User: The target is the acyl carrier protein AcpXL from Pseudomonas.

Target sequence: MSASVTEICIESEVIKLLSGYFSTIQRKISRHSRLVEDLNLDSVDVVEIIMIVDEAFNVELPSHEVEAWRSVVDIIHSVEAARGA

Starting antibody Fv, each chain numbered sequentially: VH: EVQLQESGPSLVKPSQTLSLTCSVTGDSVTRRFRSWIRKFPGNKLEYMGYINPGGRTYYHPSLKSRISITRDTSKNQYYLQLNSVTTEDTATYYCASGLLSVWGAGTTVTVSS VL: DIVLTQSPATLSVTPGDSVSLSCRASQSVDSRLHWYQQKSHESPRLLIKYASTLMSGIPSRFSGSGSGTDFTLSINSVETEDFGMYFCQQVITPSRTFGGGTKLEIK

Folding the sequences together gives this model.
């Protein structure tokens, strides 16, 4: 009886983590923010974001999902899937 | 291009605090994970911990009671503090960033009476 | 905590030999394992990220393979500049543990 509220918290926590990570970018981050075009994500960022997210949510994100990431919502969905499995 | 440079004492007495500085150029200190790693005599590496872009830290459990990693964004530096050192803390200390794809040159610290 | 065991501790070879260095994890790290080279008087250099992805600027004679608990760094036709220490590192947990290293030296 503890899982359903967690989904709402996941989105807000992911956005909070990413806002801290991209703190030097003067742009609000939302679930629709594009990783490359809006946040200037590079290959080092991908690895660091995986580490932040894995640590914060105690999950292990699968490589094939990470490779498909295009926007913040994709990261949120990956965390939701890892928590639900 | 990003460069990291360690600075601090080369000799520290047992029971004292070891304090090291990493100066970052070519990037903001808040842009990446900023890490400290040390190499013991005998070529063993230990990942000591990090400070992430958001300012949160992680410390290796064996060091958690003695270690502090902080930063100063105005100076573009981050710091290692290791309390209550013993001769077992003699090592070369490295700062490193991100995937550990950028490393400082390292600074050798001897803990001796 | 995750222990990485590297073997052999020392590997003596002649330039031109092909070699394999082993890293074994005490529990699964998936593919979240990196390989580093450290030559005398230099800082470590990242060779391979995530078990098998060669870093830019690293010669193609280097390759990595494995997943889970068993990982291999291979060097086809060792060159004189390749001698030094090789370390694996797990990055699945925040402790980011290193292996004990393999010394590659000239026979």
């Amino acid at each position: 009886m503890s899982a359903s509220v967690t989904e709402i918290c996941i989105e807000s926590e992911v956005i909070k983590l990413l806002s801290g990570y991209f703190s030097t970018i003067q742009r609000k981050i939302s679930r629709h923010s594009r990783l490359v075009e809006d946040l200037n994500l590079d290959s080092v960022d991908v690895v660091e974001i995986i580490m932040i997210v894995d640590e914060a949510f105690n999950v292990e994100l699968p490589s094939h999902e990470v490779e498909a990431w295009r926007s913040v919502v994709d990261i949120i969905h990956s965390v939701e899937a890892a928590r639900g499995a | 291009e990003v460069q990291l440079q360690e600075s601090g004492p080369s000799l520290v007495k047992p029971s004292q605090t070891l304090s090291l500085t990493c100066s970052v150029t070519g990037d903001s200190v808040t842009r990446r994970f900023r890490s400290w790693i040390r190499k013991f005599p005998g070529n063993k590496l230990e990942y000591m911990g990090y400070i992430n872009p958001g300012g949160r830290t992680y410390y290796h459990p064996s060091l958690k009671s003695r270690i502090s990693i902080t930063r100063d964004t105005s100076k573009n530096q981050y710091y290692l503090q290791l309390n209550s050192v013993t001769t077992e803390d003699t090592a070369t200390y490295y700062c490193a960033s991100g995937l550990l794809s950028v490393w400082g040159a390292g600074t050798t610290v001897t803990v001796s009476s | 905590d995750i222990v990485l065991t590297q073997s052999p501790a020392t590997l003596s070879v002649t330039p031109g030999d092909s070699v394999s260095l082993s890293c074994r994890a005490s529990q699964s790290v998936d593919s979240r394992l990196h390989w580093y080279q450290q030559k005398s008087h230099e800082s470590p250099r990242l060779l391979i990220k995530y078990a098998s992805t060669l870093m830019s600027g690293i010669p193609s004679r280097f390759s990595g393979s494995g997943s889970g608990t068993d990982f291999t760094l291979s060097i086809n036709s060792v060159e004189t500049e390749d001698f030094g220490m090789y370390f694996c590192q797990q990055v699945i947990t925040p402790s980011r543990t290193f292996g004990g290293g393999t010394k590659l030296e000239i026979k």

Advisor: Every structure and outcome here is a computed prediction, not a laboratory measurement.

User: After VH N52F/VL I92R, does the antibody bind more or less avidly?

Advisor: Less avidly, the predictions suggest, so the starting design remains the incumbent. Originally, VH N52 in CDR-H2 grazes target I52, and VL I92 in CDR-L3 rests against target E60. The variant cannot be placed reliably, so its contacts cannot show which substitution is responsible.

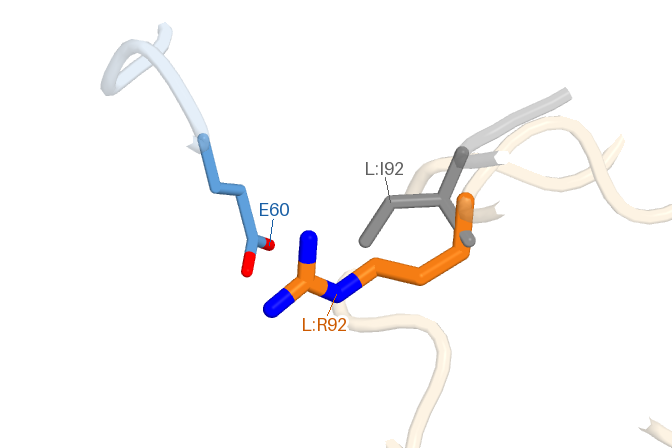
VL I92R near target E60, laid onto the earlier pose, with the old side chain gray, the new one orange and target residues blue. Dashes in these pictures mark polar contacts in a single prediction; the discussion ignores those that don't recur across predictions.

User: Evaluate VL Y50M/I92R: better, worse or equivalent?

Advisor: A better predicted binder, and the new incumbent. In CDR-L2, M50 keeps the tyrosine's contact with target V47. R92 forms a salt bridge with target E60, plausibly suiting that acidic loop residue better than isoleucine does. This casts suspicion on VH N52F in the previous round.

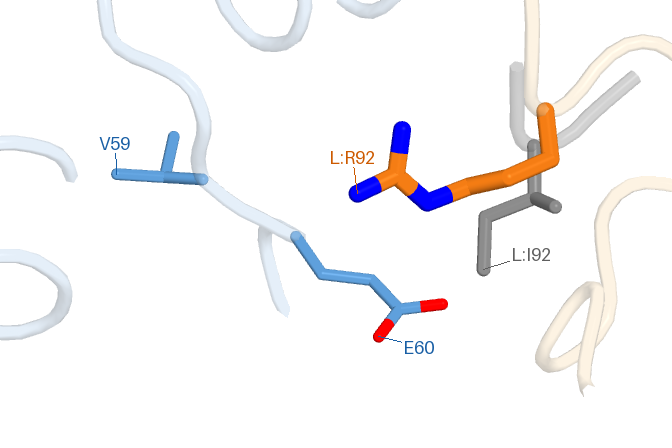
VL I92R with target V59 and E60.

User: Is VH F33S/VL P94Y bad news for binding?

Advisor: Yes, very bad news in the prediction, and both are dropped. VH F33 in CDR-H1 lies against target E48, M51 and I52, with a backbone hydrogen bond to E48, while VL P94 in CDR-L3 touches target E55. No dependable pose emerges. Serine probably cannot cover that largely hydrophobic helical patch, though replacing the rigid proline may also hurt.

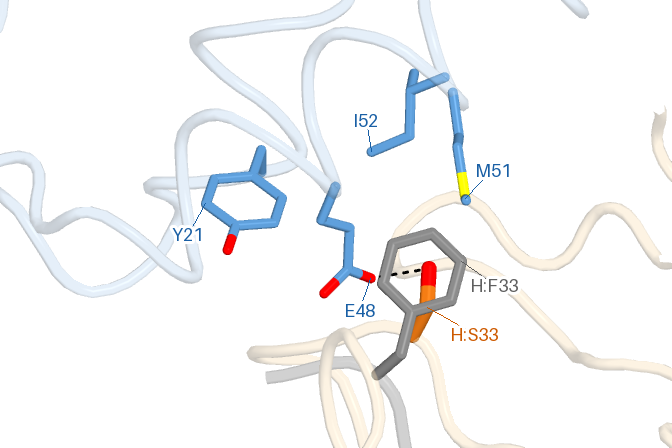
VH F33S with target Y21, E48, M51 and I52.

User: Does VH L99F/VL V29G make binding more or less avid?

Advisor: Apparently neither; predicted binding is about level, and the incumbent stays. In CDR-H3, F99 meets target V44 and V47 as leucine does, so a ring seems tolerated there. In CDR-L1, glycine gives up a marginal contact with target E60. Elsewhere, VH F33 reaches target Y21, but VH Y50 loses its hydrogen bond to target E55.

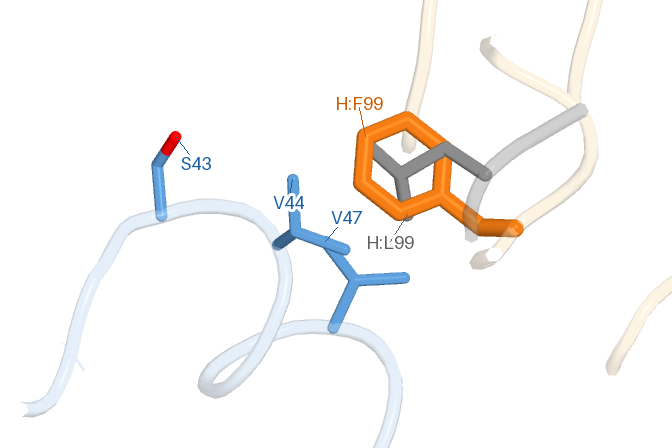
VH L99F with target S43, V44 and V47.

User: How does VH L99I/L100E rate?

Advisor: Better, as modelled, and both are carried forward. Leucine 99 touches target V44 and V47, whereas isoleucine touches V47 and E48, so its different branching may fit this helix better. VH residue 100 has no persistent target contact before or after, leaving any contribution from it unexplained.

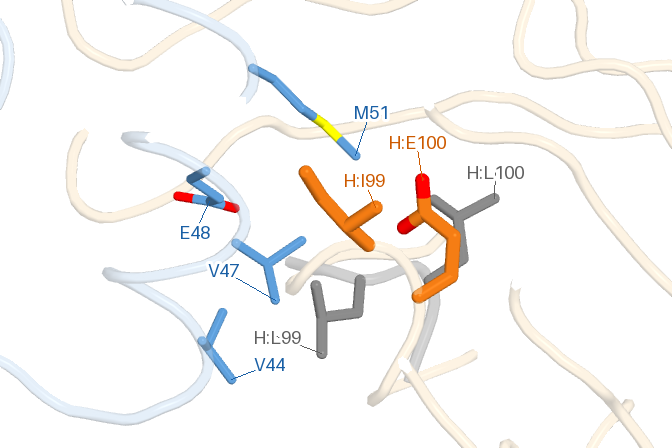
VH L99I/L100E with target V44, V47, E48 and M51.

User: Is VL R32N/M50Y bad news?

Advisor: Yes, predicted binding is far worse, and the incumbent holds. VL R32 in CDR-L1 forms a salt bridge with target D54 and a hydrogen bond to the backbone of target L61, while M50 touches target V47. The variant has no trustworthy pose. Since tyrosine 50 merely restores the starting residue, the likelier cause is asparagine lacking arginine's reach and charge.

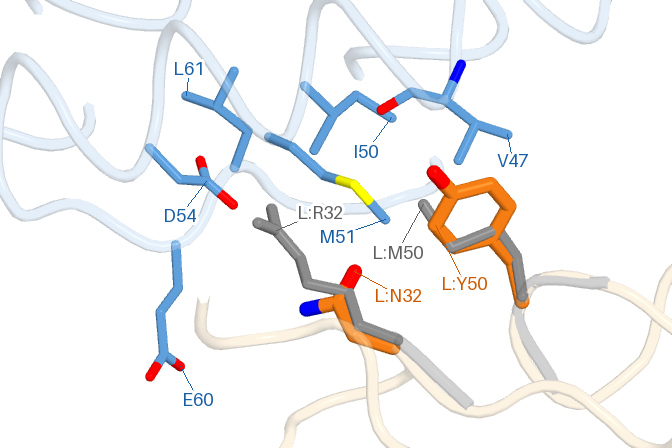
VL R32N/M50Y laid onto the earlier pose, with target V47, I50, M51, D54, E60 and L61.

User: With VH G54D/VL D30N, is binding more or less avid?

Advisor: More avid, by prediction, making this the incumbent. In CDR-H2, D54 meets target G20, where glycine has no lasting contact. VL D30 in CDR-L1 only skims target L61 and P62, but N30 hydrogen-bonds to target E60, perhaps because removing the negative charge allows a closer approach. VL S31 also gains a backbone hydrogen bond to E60, although the salt bridge from VL R92 lapses. Neither substitution can take sole credit.

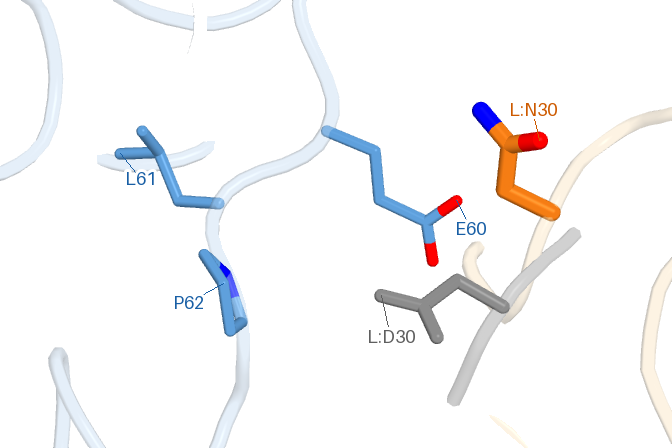
VL D30N with target E60, L61 and P62.

User: Evaluate VH N52F/S101T.

Advisor: A much worse predicted binder, so neither is kept. N52 has no stable target contact here, while F52 presses against target Y21 and I52. In CDR-H3, T101 loses serine's faint contact with target V44. VH I99 and VL M50 both lose target M51, though VH F33 and Y50 gain it. Both variants carrying N52F fare worse, suggesting that the ring disturbs the fit despite adding contact.

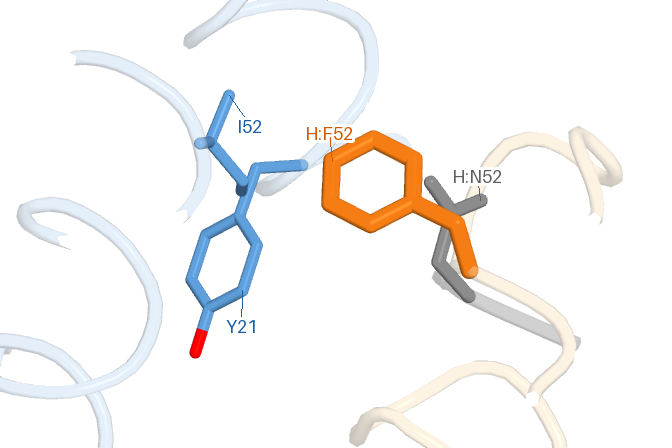
VH N52F with target Y21 and I52.

User: Is VH D54N/VL S31G bad news?

Advisor: No, it is predicted to be good news, and becomes the incumbent. VH N54 keeps the contact with target G20 and adds hydrogen bonding to the backbone of target L17 and Y21. Unlike aspartate, its amide can donate to backbone carbonyls, which may explain the gain. VL G31 gives up the backbone hydrogen bond to target E60, while the salt bridge between VL R92 and E60 returns.

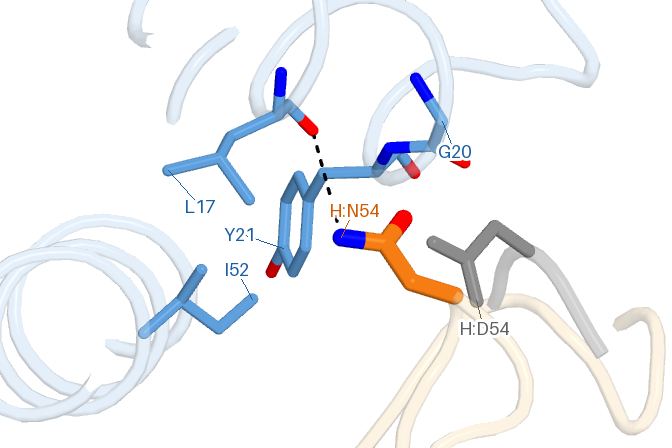
VH D54N with target L17, G20, Y21 and I52.

User: After VH R31L/VL N30R, is binding more or less avid?

Advisor: Far less avid in the model, and the incumbent stands. VH R31 in CDR-H1 forms salt bridges with target D42 and D45, whereas leucine only brushes target Y21, T24 and E48. VL R30 trades a hydrogen bond to target E60 for a salt bridge. That looks favorable, so leaving the aspartates without R31 is the more plausible cause.

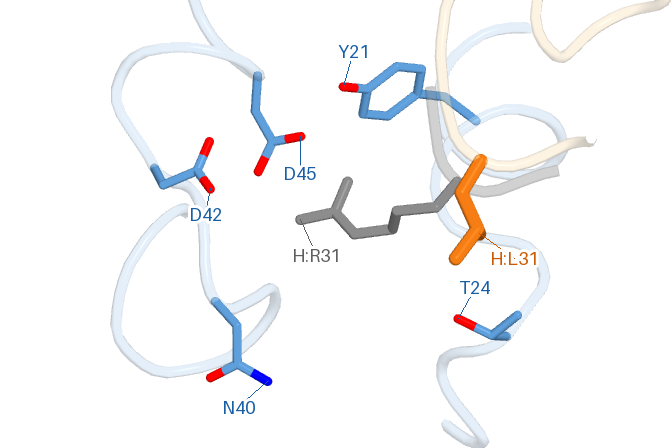
VH R31L with target Y21, T24, N40, D42 and D45.

User: Is VH F33I/I99H better, worse or equivalent?

Advisor: Worse, as computed, and it is set aside. I33 touches target V44 and E48, losing the ring's hold on M51 and I52. H99 exchanges contacts with target V44, V47 and E48 for a backbone hydrogen bond to D42. The pose shifts, and VH R31 loses its salt bridges. Weaker hydrophobic anchoring at either position could let the antibody slide.

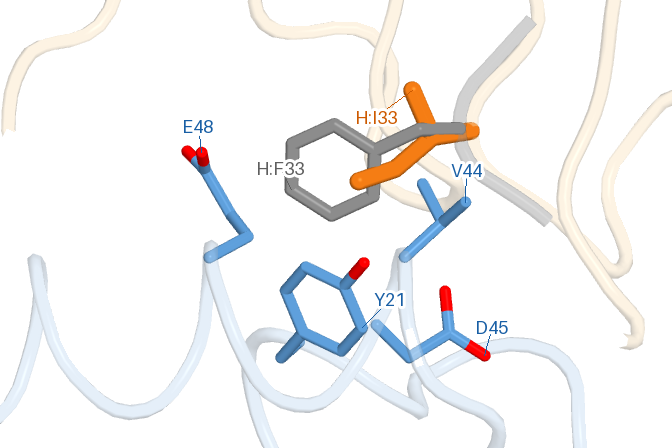
VH F33I with target Y21, V44, D45 and E48, the old binder laid onto the new pose.

User: Is VH S28T/T30N bad news?

Advisor: No, it is predicted to be neither good nor bad, so the incumbent remains. Before and after, these CDR-H1 positions only graze a target loop, residue 28 at T24 and residue 30 at S23 and T24. Such peripheral sites seem to tolerate small polar exchanges. VH R31 loses its salt bridge with target D42 at no evident cost.

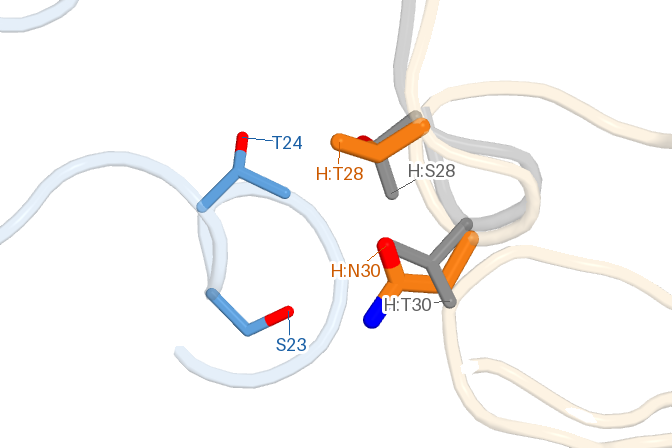
VH S28T/T30N with target S23 and T24.

User: Does VH N54G/I99L bind more or less avidly?

Advisor: Less avidly, by prediction, and neither reversion is kept. G54 makes a backbone-to-backbone hydrogen bond with target G20 but loses the amide's bonds to L17 and Y21. L99 keeps target V44 and V47 but no longer reaches E48. Either loss could matter.

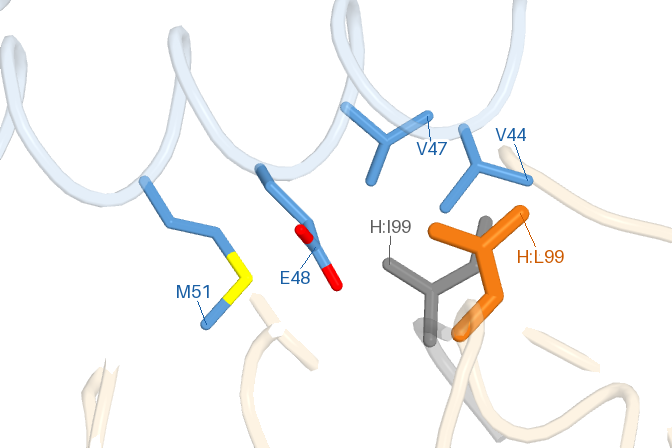
VH I99L with target V44, V47, E48 and M51.

User: Evaluate VH N54G/VL R92I.

Advisor: A worse predicted binder, leaving the incumbent in place. VH G54 loses asparagine's contacts with target L17, G20 and Y21, and VL I92 touches target E60 without a salt bridge. Both rounds with N54G decline, which supports asparagine there, although each includes another reversion.

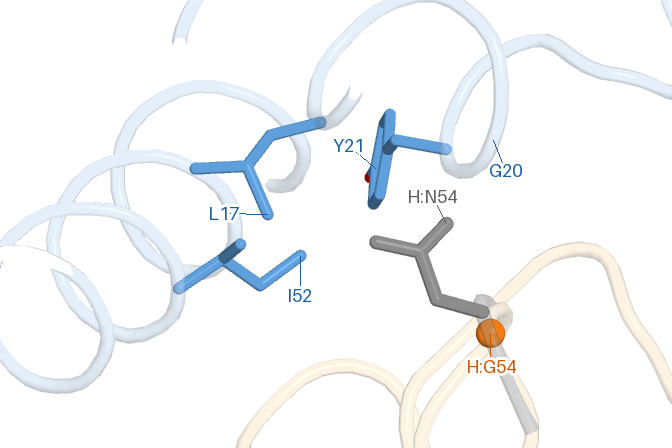
VH N54G with target L17, G20, Y21 and I52.

User: Is VH R32I/VL R92F bad news?

Advisor: Yes, the predicted loss is large, and both are dropped. VH R32 in CDR-H1 forms salt bridges with target D42 and D45, hydrogen-bonds to Y21 and lies along V44 and E48. Isoleucine keeps only nonbonded contact with Y21 and E48. VL F92 scarcely reaches target M51 and E60, losing the salt bridge, and the pose moves. Removing positive charge opposite separate acidic sites probably explains the decline.

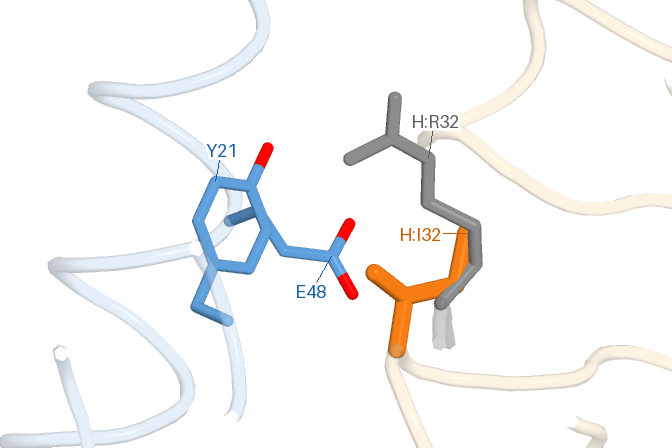
VH R32I with target Y21 and E48, the old binder laid onto the new pose.

User: Which design is best overall?

Advisor: The incumbent from round nine, with VH G54N/L99I/L100E and VL D30N/S31G/Y50M/I92R relative to the start. It is predicted to bind far better than the starting design, with a confidently modelled interface.

Final sequence: VH: EVQLQESGPSLVKPSQTLSLTCSVTGDSVTRRFRSWIRKFPGNKLEYMGYINPNGRTYYHPSLKSRISITRDTSKNQYYLQLNSVTTEDTATYYCASGIESVWGAGTTVTVSS VL: DIVLTQSPATLSVTPGDSVSLSCRASQSVNGRLHWYQQKSHESPRLLIKMASTLMSGIPSRFSGSGSGTDFTLSINSVETEDFGMYFCQQVRTPSRTFGGGTKLEIK

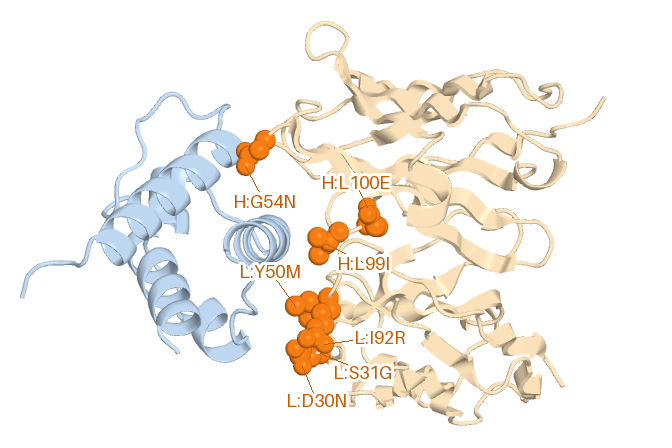
The whole final complex, with the target pale blue, the binder pale orange and side chains that differ from the start as orange spheres.

User: What does this target want from a binder?

Advisor: The predictions favor arginines facing its acidic residues: VH R31 and R32 at target D42 and D45, VL R32 at D54, and VL R92 at E60. Between these sites they favor hydrophobic cover, with aromatic VH F33 over target E48, M51 and I52, and branched VH I99 over V44, V47 and E48. Neutral amides suit the edges, with VH N54 bonding to the backbone of target L17 and Y21, and VL N30 to E60.

They disfavor neutral replacements for those arginines, a smaller side chain at VH 33, a polar one at VH 99, glycine at VH 54 and a bulky ring at VH 52. Because the substitutions come in pairs, each single-position preference remains an inference.